One arginine stands out on this target: it sits on a helix, long and positively charged, with a serine one helical turn before it and a leucine just beside it. The target is a 4-oxalocrotonate tautomerase-like domain-containing protein from Pseudomonadota, and the sequence shown may be one domain of it.

Target sequence: MPIIRITVPEGTELSKKDIIRTEIKSAVLRTLAPKETKYDYVSVSEAHGVIGDGLPVVDVDLRPGREAERKKALVDAIARILFDALNVDSKDIYVLFRENVAENHYTGGSPLPEWKPASHLDSSDQ

That arginine is Arg30. Around it lies a largely basic surface, with Arg21, Lys25, Lys35, Lys38 and Arg70, broken by two acids, Asp18 and Glu23. The binder is a 66-residue minibinder that meets this surface mainly with its second and third helices.

Starting binder: SELEAEVERILALLGSLNPQYRDDFAEMIRVYQKNMPGLSDDQMIAVARRLAEDYIIAYKVGQGDN

Co-folded model of the target and the binder:
Amino acid sequence: MPIIRITVPEGTELSKKDIIRTEIKSAVLRTLAPKETKYDYVSVSEAHGVIGDGLPVVDVDLRPGREAERKKALVDAIARILFDALNVDSKDIYVLFRENVAENHYTGGSPLPEWKPASHLDSSDQ
Amino acid sequence: SELEAEVERILALLGSLNPQYRDDFAEMIRVYQKNMPGLSDDQMIAVARRLAEDYIIAYKVGQGDN
């Protein structure tokens, strides 16, 4: 289960934060393909002060095993979402992926299994 | 309405794949209706269908361990 934390500028309208949260959750579904969706694993917060040059930062915590193409697709989707909502250029968005072994992720008191895609769905353009 | 019928169809479809998808999708639709009230019914149907496709993709890939 990926955890997505989006830090946006102080004063960002609540309606924009709600749309960002919803769109990024949808993008996570189509790119990282999590099985469990019961929990809201996408949160938006405001930075007090300036982070870097005051531009959005996105932290993604997940298990290893997602292919580089999936991560790139999520980065591209985040860039489009933040441009549409906040008029932020893609060059000004920082996205950090942090992979941690499956047994270090707990939900409901139990560690997660390793993430593996369905084999035929995970086949690239072959 | 046509929008209500399409949303109910999608809720039933997603719920048959995973009951949690139904609740998630319902929340996403409420967020759009609250925050983008100027969308026409046809525009909302397009949003609903786009969001639903992302759940279908996750379901197909997530049939392996998640």

In the starting model, the binder's Asp54 forms a salt bridge with Arg30, and its Arg50 forms one with Glu23. Structures and binding verdicts alike are computed, by scoring interfaces that a model generated; none is measured. Each candidate below is compared with the reference, the best design so far. Try answering each question before reading on.

## Candidate 1: Glu27 and Met28

Q: On the binder's helix 2, Glu27 forms a salt bridge with the target's Arg21, and Met28 packs against Thr22, Lys25 and Ser26. Does the Glu27Ala, Met28Leu variant hold on to the target more tightly?

A: Seemingly not; its predicted grip loosens. Ala27 has no steady contact, and Leu28 keeps only Thr22. A likely reason is the lost charge pairing and the reduced packing, though the two mutations can't be separated. The starting design remains the reference.

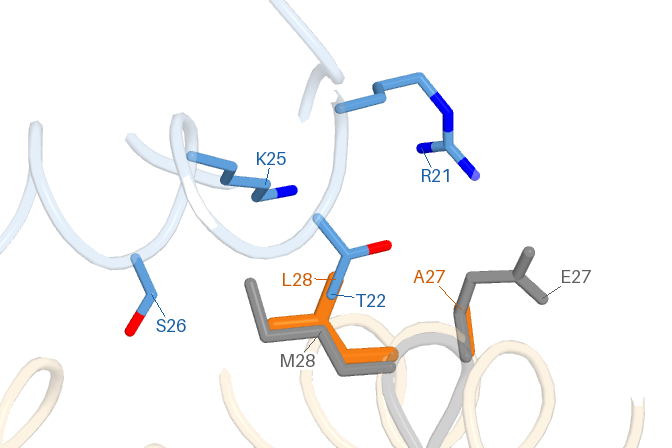
Glu27Ala and Met28Leu on the binder, old side chains gray and new ones orange, with the target's Arg21, Thr22, Lys25 and Ser26 in blue. Dashes in these pictures mark polar contacts in a single prediction; a bond that most other predictions lack is treated as absent in the text.

## Candidate 2: Gln20 and Asn35

Q: Gln20 and Asn35 lie near opposite ends of helix 2. Gln20 packs against the target's Lys38, Asn35 against Ser15 and Ile19. Does Gln20Trp with Asn35Gln reduce binding to the target?

A: No, binding is predicted to hold at about the same level. Trp20 adds contact with Glu36, and Gln35 gains a hydrogen bond to Asp18. The contacts don't explain why these additions bring no net gain. The reference is unchanged.

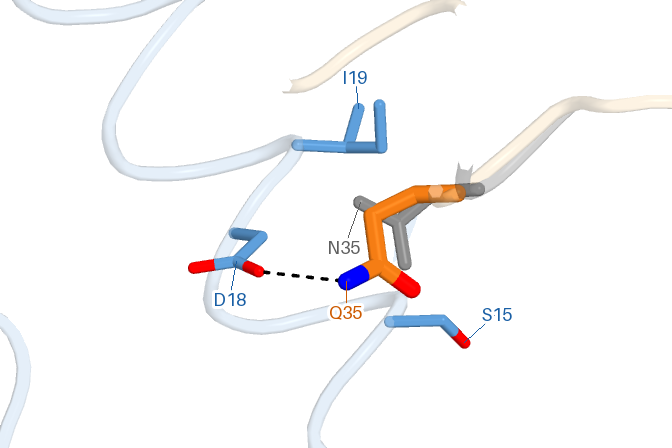
Asn35Gln on the binder, with the target's Ser15, Asp18 and Ile19.

## Candidate 3: Glu27 and Tyr32

Q: Glu27 pairs with the target's Arg21, while Tyr32, further along helix 2, packs against Ile19 and Thr22 and hydrogen-bonds to Glu23. Could you possibly give me your verdict on Glu27Lys plus Tyr32Met: a help, a hindrance, or neither for binding the target?

A: A hindrance, by prediction. The modelled binder shifts, Lys27 pairs with the target's Asp40 instead, and Met32 keeps only Thr22. Methionine's side chain can't replace tyrosine's hydroxyl, which may be part of the loss; the share of each mutation is unknown. The reference stays.

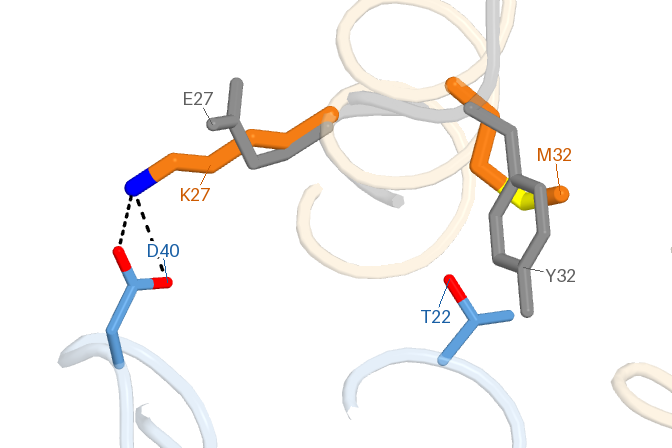
Glu27Lys and Tyr32Met, with the old binder laid onto the new pose and the target's Thr22 and Asp40 shown.

## Candidate 4: Glu2 and Gln63

Q: Glu2 is on helix 1 and Gln63 in the loop after helix 3. Neither has a steady contact with the target. Can you tell me, please, whether binding to the target gets worse or better with the Glu2Ala, Gln63Asp variant?

A: Better, most likely. Yet Ala2 and Asp63 also lack steady contacts here. Elsewhere Tyr32 gains packing on Glu23 and Met28 loses Ser26, which doesn't explain the gain. Both mutations are carried forward in the new reference.

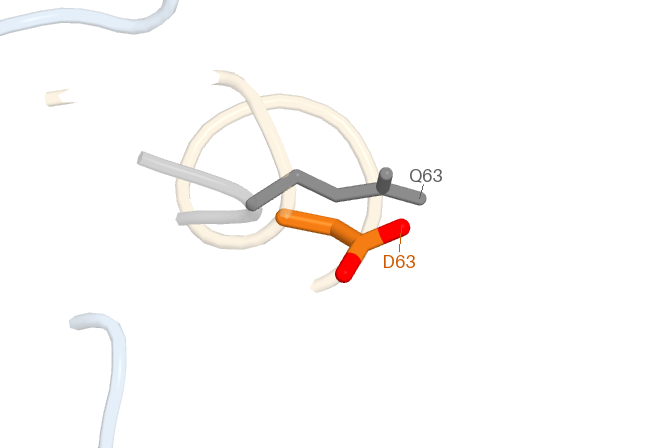
Gln63Asp on the binder, with no target residue close enough to be drawn.

## Candidate 5: Asp54 and Val61

Q: On helix 3, Asp54 hydrogen-bonds to the target's Ser26, packs against Ser26, Leu29 and Arg30, and forms a salt bridge with Arg30. Val61, near the helix end, packs against Ala33. Does the Asp54Asn, Val61Glu variant hold on to the target more tightly?

A: Seemingly not; its grip is predicted to loosen greatly. Asn54 keeps the hydrogen bond and the packing but, being uncharged, loses the salt bridge. Glu61 gains one with Arg70. The missing charge at 54 is a plausible cause, but this pair alone can't prove it. The reference stays.

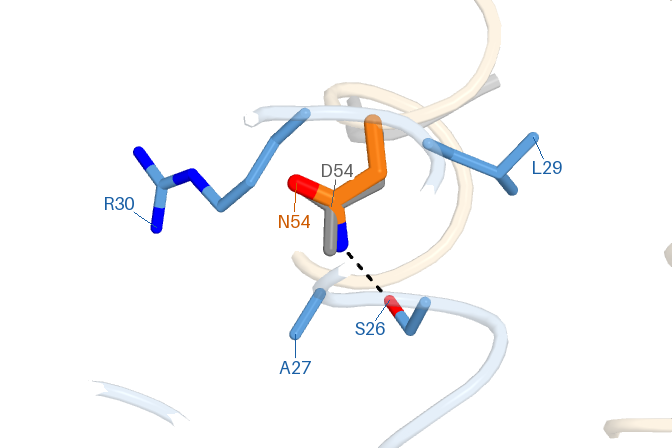
Asp54Asn on the binder, with the target's Ser26, Ala27, Leu29 and Arg30.

## Candidate 6: Asn35

Q: In the current reference, Asn35 packs against the target's Ser15 and Ile19 and hydrogen-bonds to Asp18. Does Asn35Met reduce binding to the target?

A: Yes, the prediction is that it reduces it severely. Met35 still packs against Ser15, Asp18 and Ile19, but the hydrogen bond is gone. Probably a nonpolar side chain is a poor partner for the charged Asp18. The reference is kept.

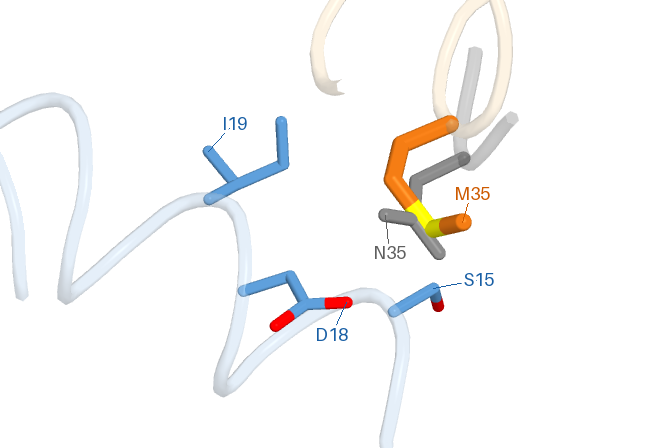
Asn35Met on the binder, with the target's Ser15, Asp18 and Ile19.

## Candidate 7: Lys34

Q: Lys34, beside Asn35 on helix 2, only grazes the target's Asp18. Could you possibly give me your verdict on Lys34Arg: a help, a hindrance, or neither for binding the target?

A: Neither, really, as far as the model can tell. Arg34 forms a salt bridge with Asp18, yet predicted binding stays about level. Both side chains are positively charged, so the mutation may change little in the overall attraction. The reference carries on as it was.

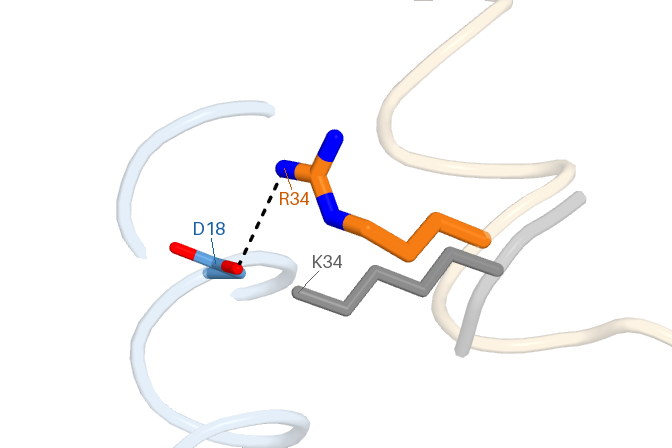
Lys34Arg on the binder, with the target's Asp18.

## Candidate 8: Tyr32 and Asp54

Q: Tyr32 packs against the target's Ile19, Thr22 and Glu23 and hydrogen-bonds to Glu23; Asp54 holds Ser26 and Arg30 and packs against Leu29. Can you tell me, please, whether binding to the target gets worse or better with the Tyr32Leu, Asp54Glu variant?

A: Much worse, most likely. The model gives no trustworthy placement for this variant, so no new contacts can be read. Glutamate keeps the charge of aspartate but is longer, and leucine lacks tyrosine's hydroxyl; either could contribute. The reference remains.

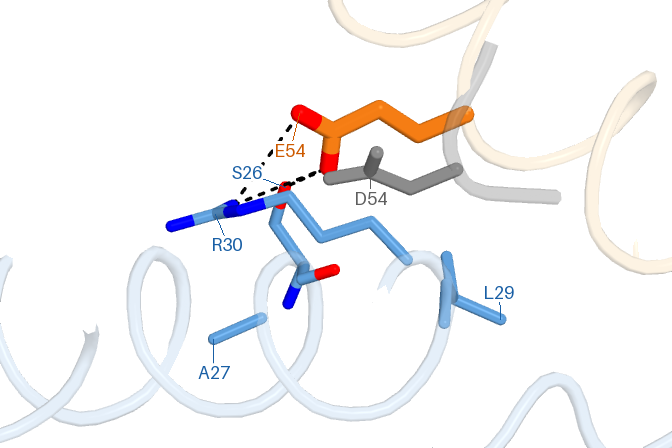
Asp54Glu on the binder, with the target's Ser26, Ala27, Leu29 and Arg30.

## Candidate 9: Val61

Q: Val61 packs against the target's Ala33, and this time it changes alone. Does the Val61Glu variant hold on to the target more tightly?

A: Seemingly yes. Glu61 gives up the packing on Ala33, forms a salt bridge with the target's Arg70, and shares a backbone-to-backbone hydrogen bond with Ala118. Opposite charges meeting is the likely benefit. It also suggests that Asp54Asn was what hurt candidate 5. Val61Glu joins the reference.

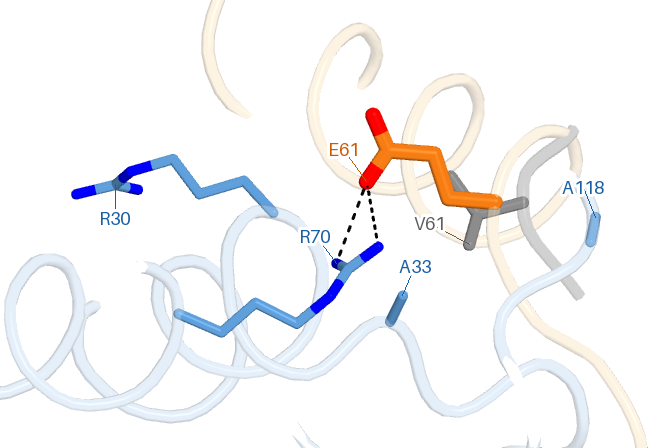
Val61Glu on the binder, with the target's Arg30, Ala33, Arg70 and Ala118.

## Candidate 10: Asn66

Q: Asn66, the binder's last residue, has only a faint contact with the target's Pro113. Does Asn66Asp reduce binding to the target?

A: No, binding is expected to hold, at about the same level. Asp66 forms a salt bridge with Lys35, but the prediction shows no clear profit from it, and the contacts don't say why. The reference is unchanged.

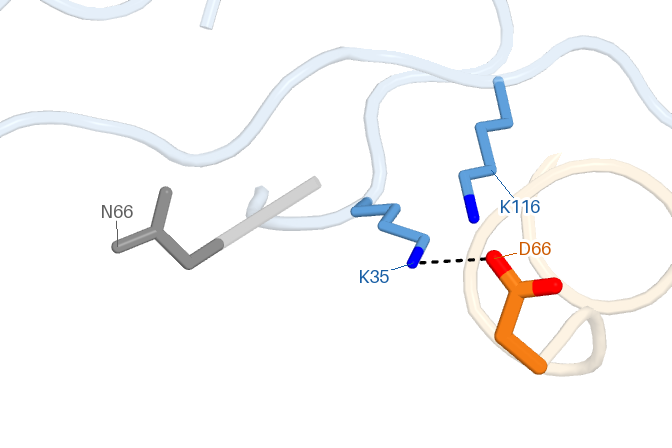
Asn66Asp, with the old binder laid onto the new pose and the target's Lys35 and Lys116 shown.

## Candidate 11: Gly62

Q: Gly62 opens the loop after helix 3 and lightly brushes the target's Ala33, Lys35, Lys116 and Ala118. Could you possibly give me your verdict on Gly62Ile: a help, a hindrance, or neither for binding the target?

A: Neither, really, by prediction. The larger Ile62 packs against Pro34 and Lys35, and Glu61 now also packs on Ala33. More contact doesn't translate into better predicted binding, for no reason visible in the contacts. The reference stays.

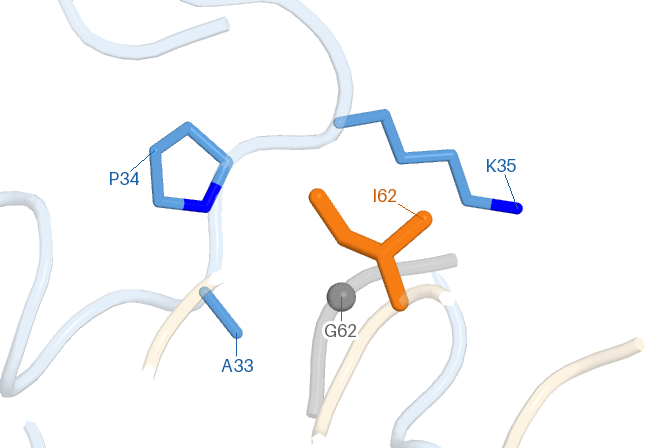
Gly62Ile on the binder, with the target's Ala33, Pro34 and Lys35.

## Candidate 12: Asp54 and Tyr59

Q: Asp54 hydrogen-bonds to the target's Ser26 and pairs with Arg30, packing against both; Tyr59, further along helix 3, packs against Lys35. Can you tell me, please, whether binding to the target gets worse or better with the Asp54Leu, Tyr59Gln variant?

A: Much worse, most likely. The modelled binder shifts. Leu54 only packs against Arg30, and Gln59 has no steady contact. An uncharged leucine can't pair with an arginine, a likely part of the damage, though Tyr59Gln may share the blame. The reference holds.

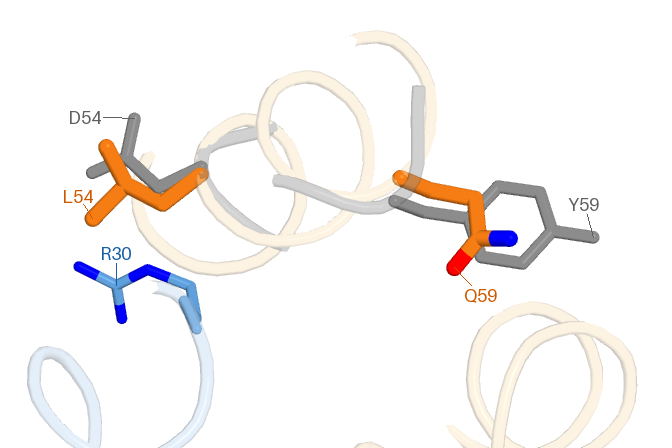
Asp54Leu and Tyr59Gln, with the old binder laid onto the new pose and the target's Arg30 shown.

## Candidate 13: Asp54 and Glu61

Q: Asp54 pairs with the target's Arg30 and hydrogen-bonds to Ser26, while Glu61 pairs with Arg70 and meets Ala118 through its backbone. Does the Asp54Phe, Glu61Tyr variant hold on to the target more tightly?

A: Seemingly not; its grip is predicted to loosen greatly. The modelled placement is too uncertain to read new contacts from. Both mutations remove a negative charge facing an arginine, which fits the result without dividing the blame. The reference is kept.

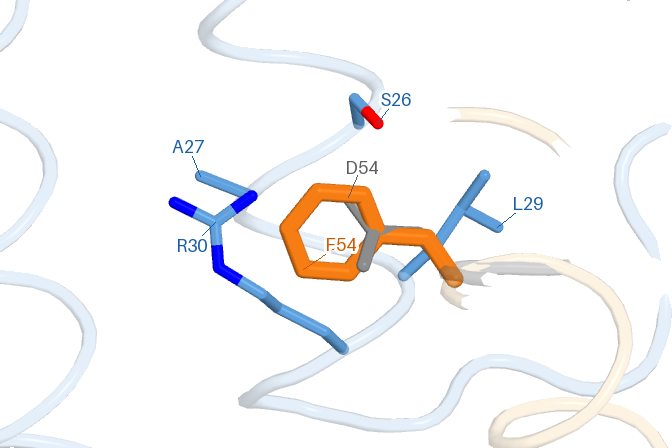
Asp54Phe, with the variant laid onto the earlier design's pose and the target's Ser26, Ala27, Leu29 and Arg30 shown.

## Candidate 14: Gly64

Q: Gly64, in the binder's closing loop, has no steady contact with the target. Does Gly64Asp reduce binding to the target?

A: No, predicted binding holds at about the same level. Asp64 packs against Lys35, forms a salt bridge with Arg63 and hydrogen-bonds to Trp115. Even this handful of contacts brings no clear gain, and the model offers no explanation. The reference continues.

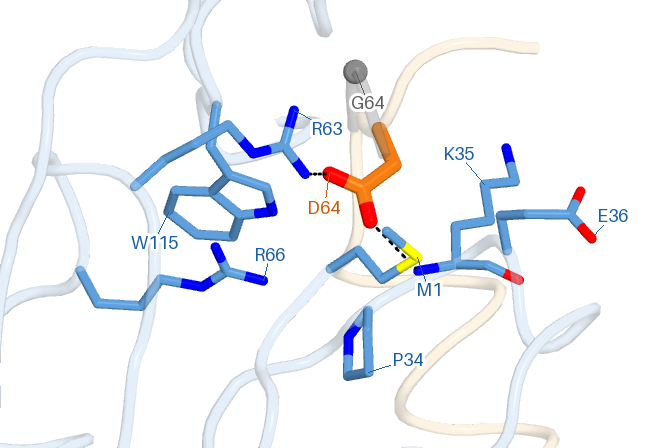
Gly64Asp on the binder, with the target's Met1, Pro34, Lys35, Glu36, Arg63, Arg66 and Trp115.

## Candidate 15: Arg50

Q: Arg50, on helix 3, forms a salt bridge with the target's Glu23. Could you possibly give me your verdict on Arg50Asn: a help, a hindrance, or neither for binding the target?

A: A hindrance, by prediction. Asn50 has no steady contact, and extra packing of Asp54 on Leu29 doesn't make up for it. Asparagine is shorter and uncharged, so losing the pairing with Glu23 is the likely reason. The reference stays.

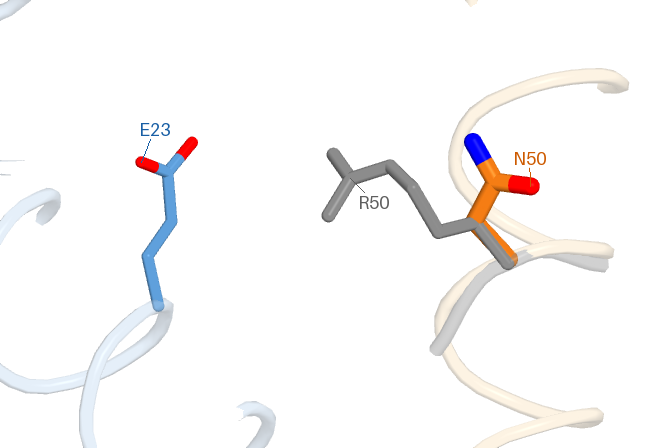
Arg50Asn on the binder, with the target's Glu23.

## Candidate 16: Tyr55 and Ala58

Q: Tyr55 and Ala58 sit one turn apart on helix 3. Tyr55 packs against the target's Leu29, and Ala58 against Leu29 and Ala33. Can you tell me, please, whether binding to the target gets worse or better with the Tyr55Phe, Ala58Pro variant?

A: Much worse, most likely. Phe55 keeps its packing on Leu29, but Pro58 has no steady contact, the pose shifts, and Glu61 loses Arg70. Proline tends to disrupt a helix, so it is the likelier culprit, though the pair was not split. The reference remains.

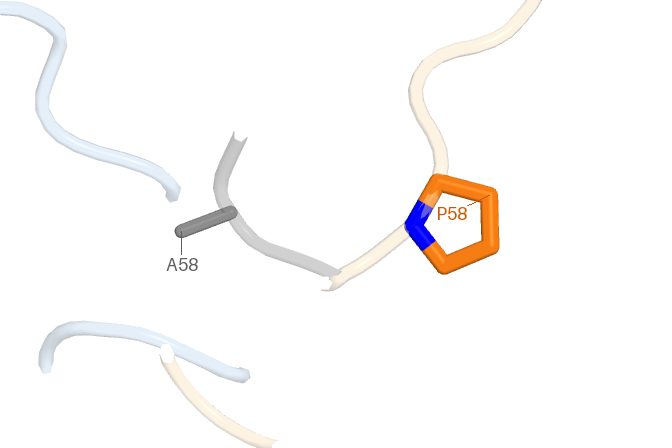
Ala58Pro, with the old binder laid onto the new pose and no target residue close enough to be drawn.

## Candidate 17: Asn66

Q: Asn66 at the chain end still has just a faint contact with the target's Pro113. Does the Asn66His variant hold on to the target more tightly?

A: Seemingly not; its predicted grip stays similar. His66 makes no steady contact, while Met28 gains packing on Ser26. With so little contact before or after, a level result is unsurprising. The reference is unchanged.

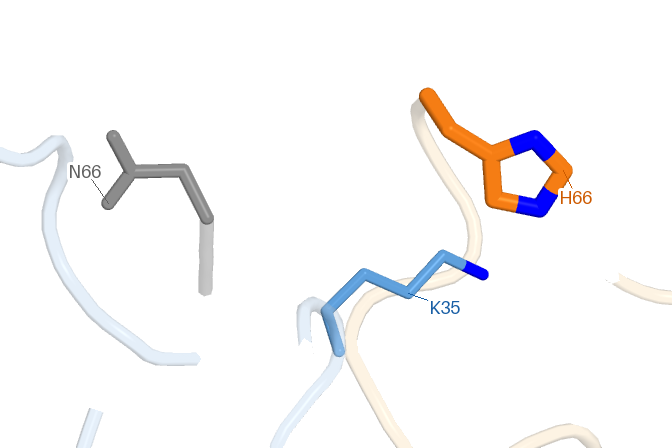
Asn66His, with the old binder laid onto the new pose and the target's Lys35 shown.

## Candidate 18: Ile57 and Glu61

Q: Ile57 packs against the target's Arg30, and Glu61 pairs with Arg70 and meets Ala118 through its backbone. Does Ile57Gln with Glu61Lys reduce binding to the target?

A: Yes, the prediction is that it reduces it severely. Gln57 has no steady contact, and Lys61 hydrogen-bonds to the backbone of Arg30 instead. Lysine carries the same charge as Arg70, a probable handicap, though Ile57Gln may also matter. The reference stays.

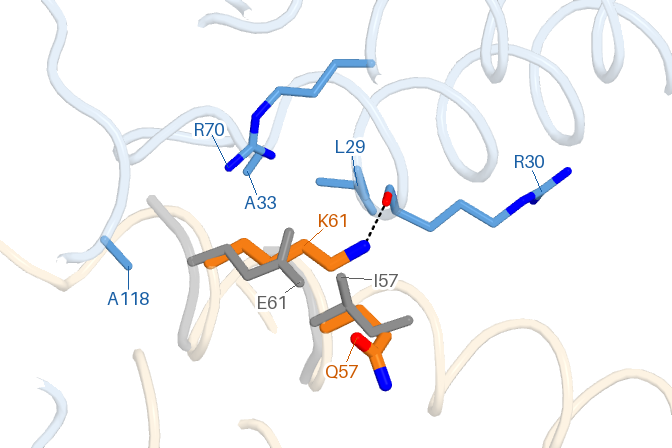
Ile57Gln and Glu61Lys on the binder, with the target's Leu29, Arg30, Ala33, Arg70 and Ala118.

## Candidate 19: Asn35 and Leu51

Q: Asn35 packs against the target's Ser15 and Ile19 and hydrogen-bonds to Asp18; Leu51, on helix 3, only skims Glu23 and Ser26. Could you possibly give me your verdict on Asn35Ser plus Leu51Tyr: a help, a hindrance, or neither for binding the target?

A: A help, by prediction. Ser35 keeps the packing but loses Asp18. Tyr51 hydrogen-bonds to Thr22 and Glu23 and packs against both and Ser26, while Tyr32 lets go of Thr22 and Glu23. Tyrosine's ring and hydroxyl may explain the gain, but the mutations were not tested apart. Both enter the reference.

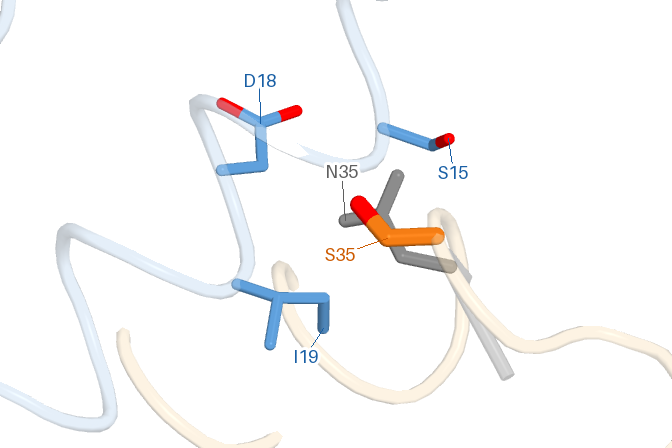
Asn35Ser on the binder, with the target's Ser15, Asp18 and Ile19.

## What this target wants from a binder

The best design overall is the last reference, carrying Glu2Ala, Asn35Ser, Leu51Tyr, Val61Glu and Gln63Asp. It is predicted to bind far better than the start.

Final binder: SALEAEVERILALLGSLNPQYRDDFAEMIRVYQKSMPGLSDDQMIAVARRYAEDYIIAYKEGDGDN

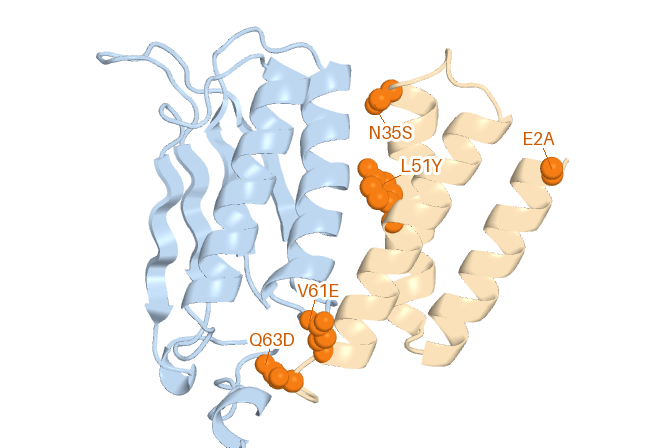
The whole final complex, target pale blue and binder pale orange, with the side chains that differ from the start as orange spheres.

The predictions favor matching charges on helix 3. Position 54 faces Arg30 and Ser26 and seems to need aspartate: asparagine, glutamate, leucine and phenylalanine all came with large predicted losses, each alongside another mutation. Position 61 favors glutamate, near Arg70; tyrosine and lysine there appeared only in poor pairs. Position 50 favors arginine, opposite Glu23.

On helix 2, position 35 near Asp18 favors a polar side chain: serine and glutamine appeared in pairs that gained or held, while methionine alone cost a great deal. Glu27, Met28 and Tyr32 look worth keeping, though they were changed only in pairs. Tyrosine at 51 is promising with the same doubt.

Avoid proline at 58, within helix 3, with the caution that it was tried only alongside Tyr55Phe. Expect little from the closing loop at 62, 64 and 66, where new contacts left predicted binding level. The wider lesson is that a new contact isn't automatically a gain: the predictions favor keeping the well-matched charges in the helices before adding reach at the edges.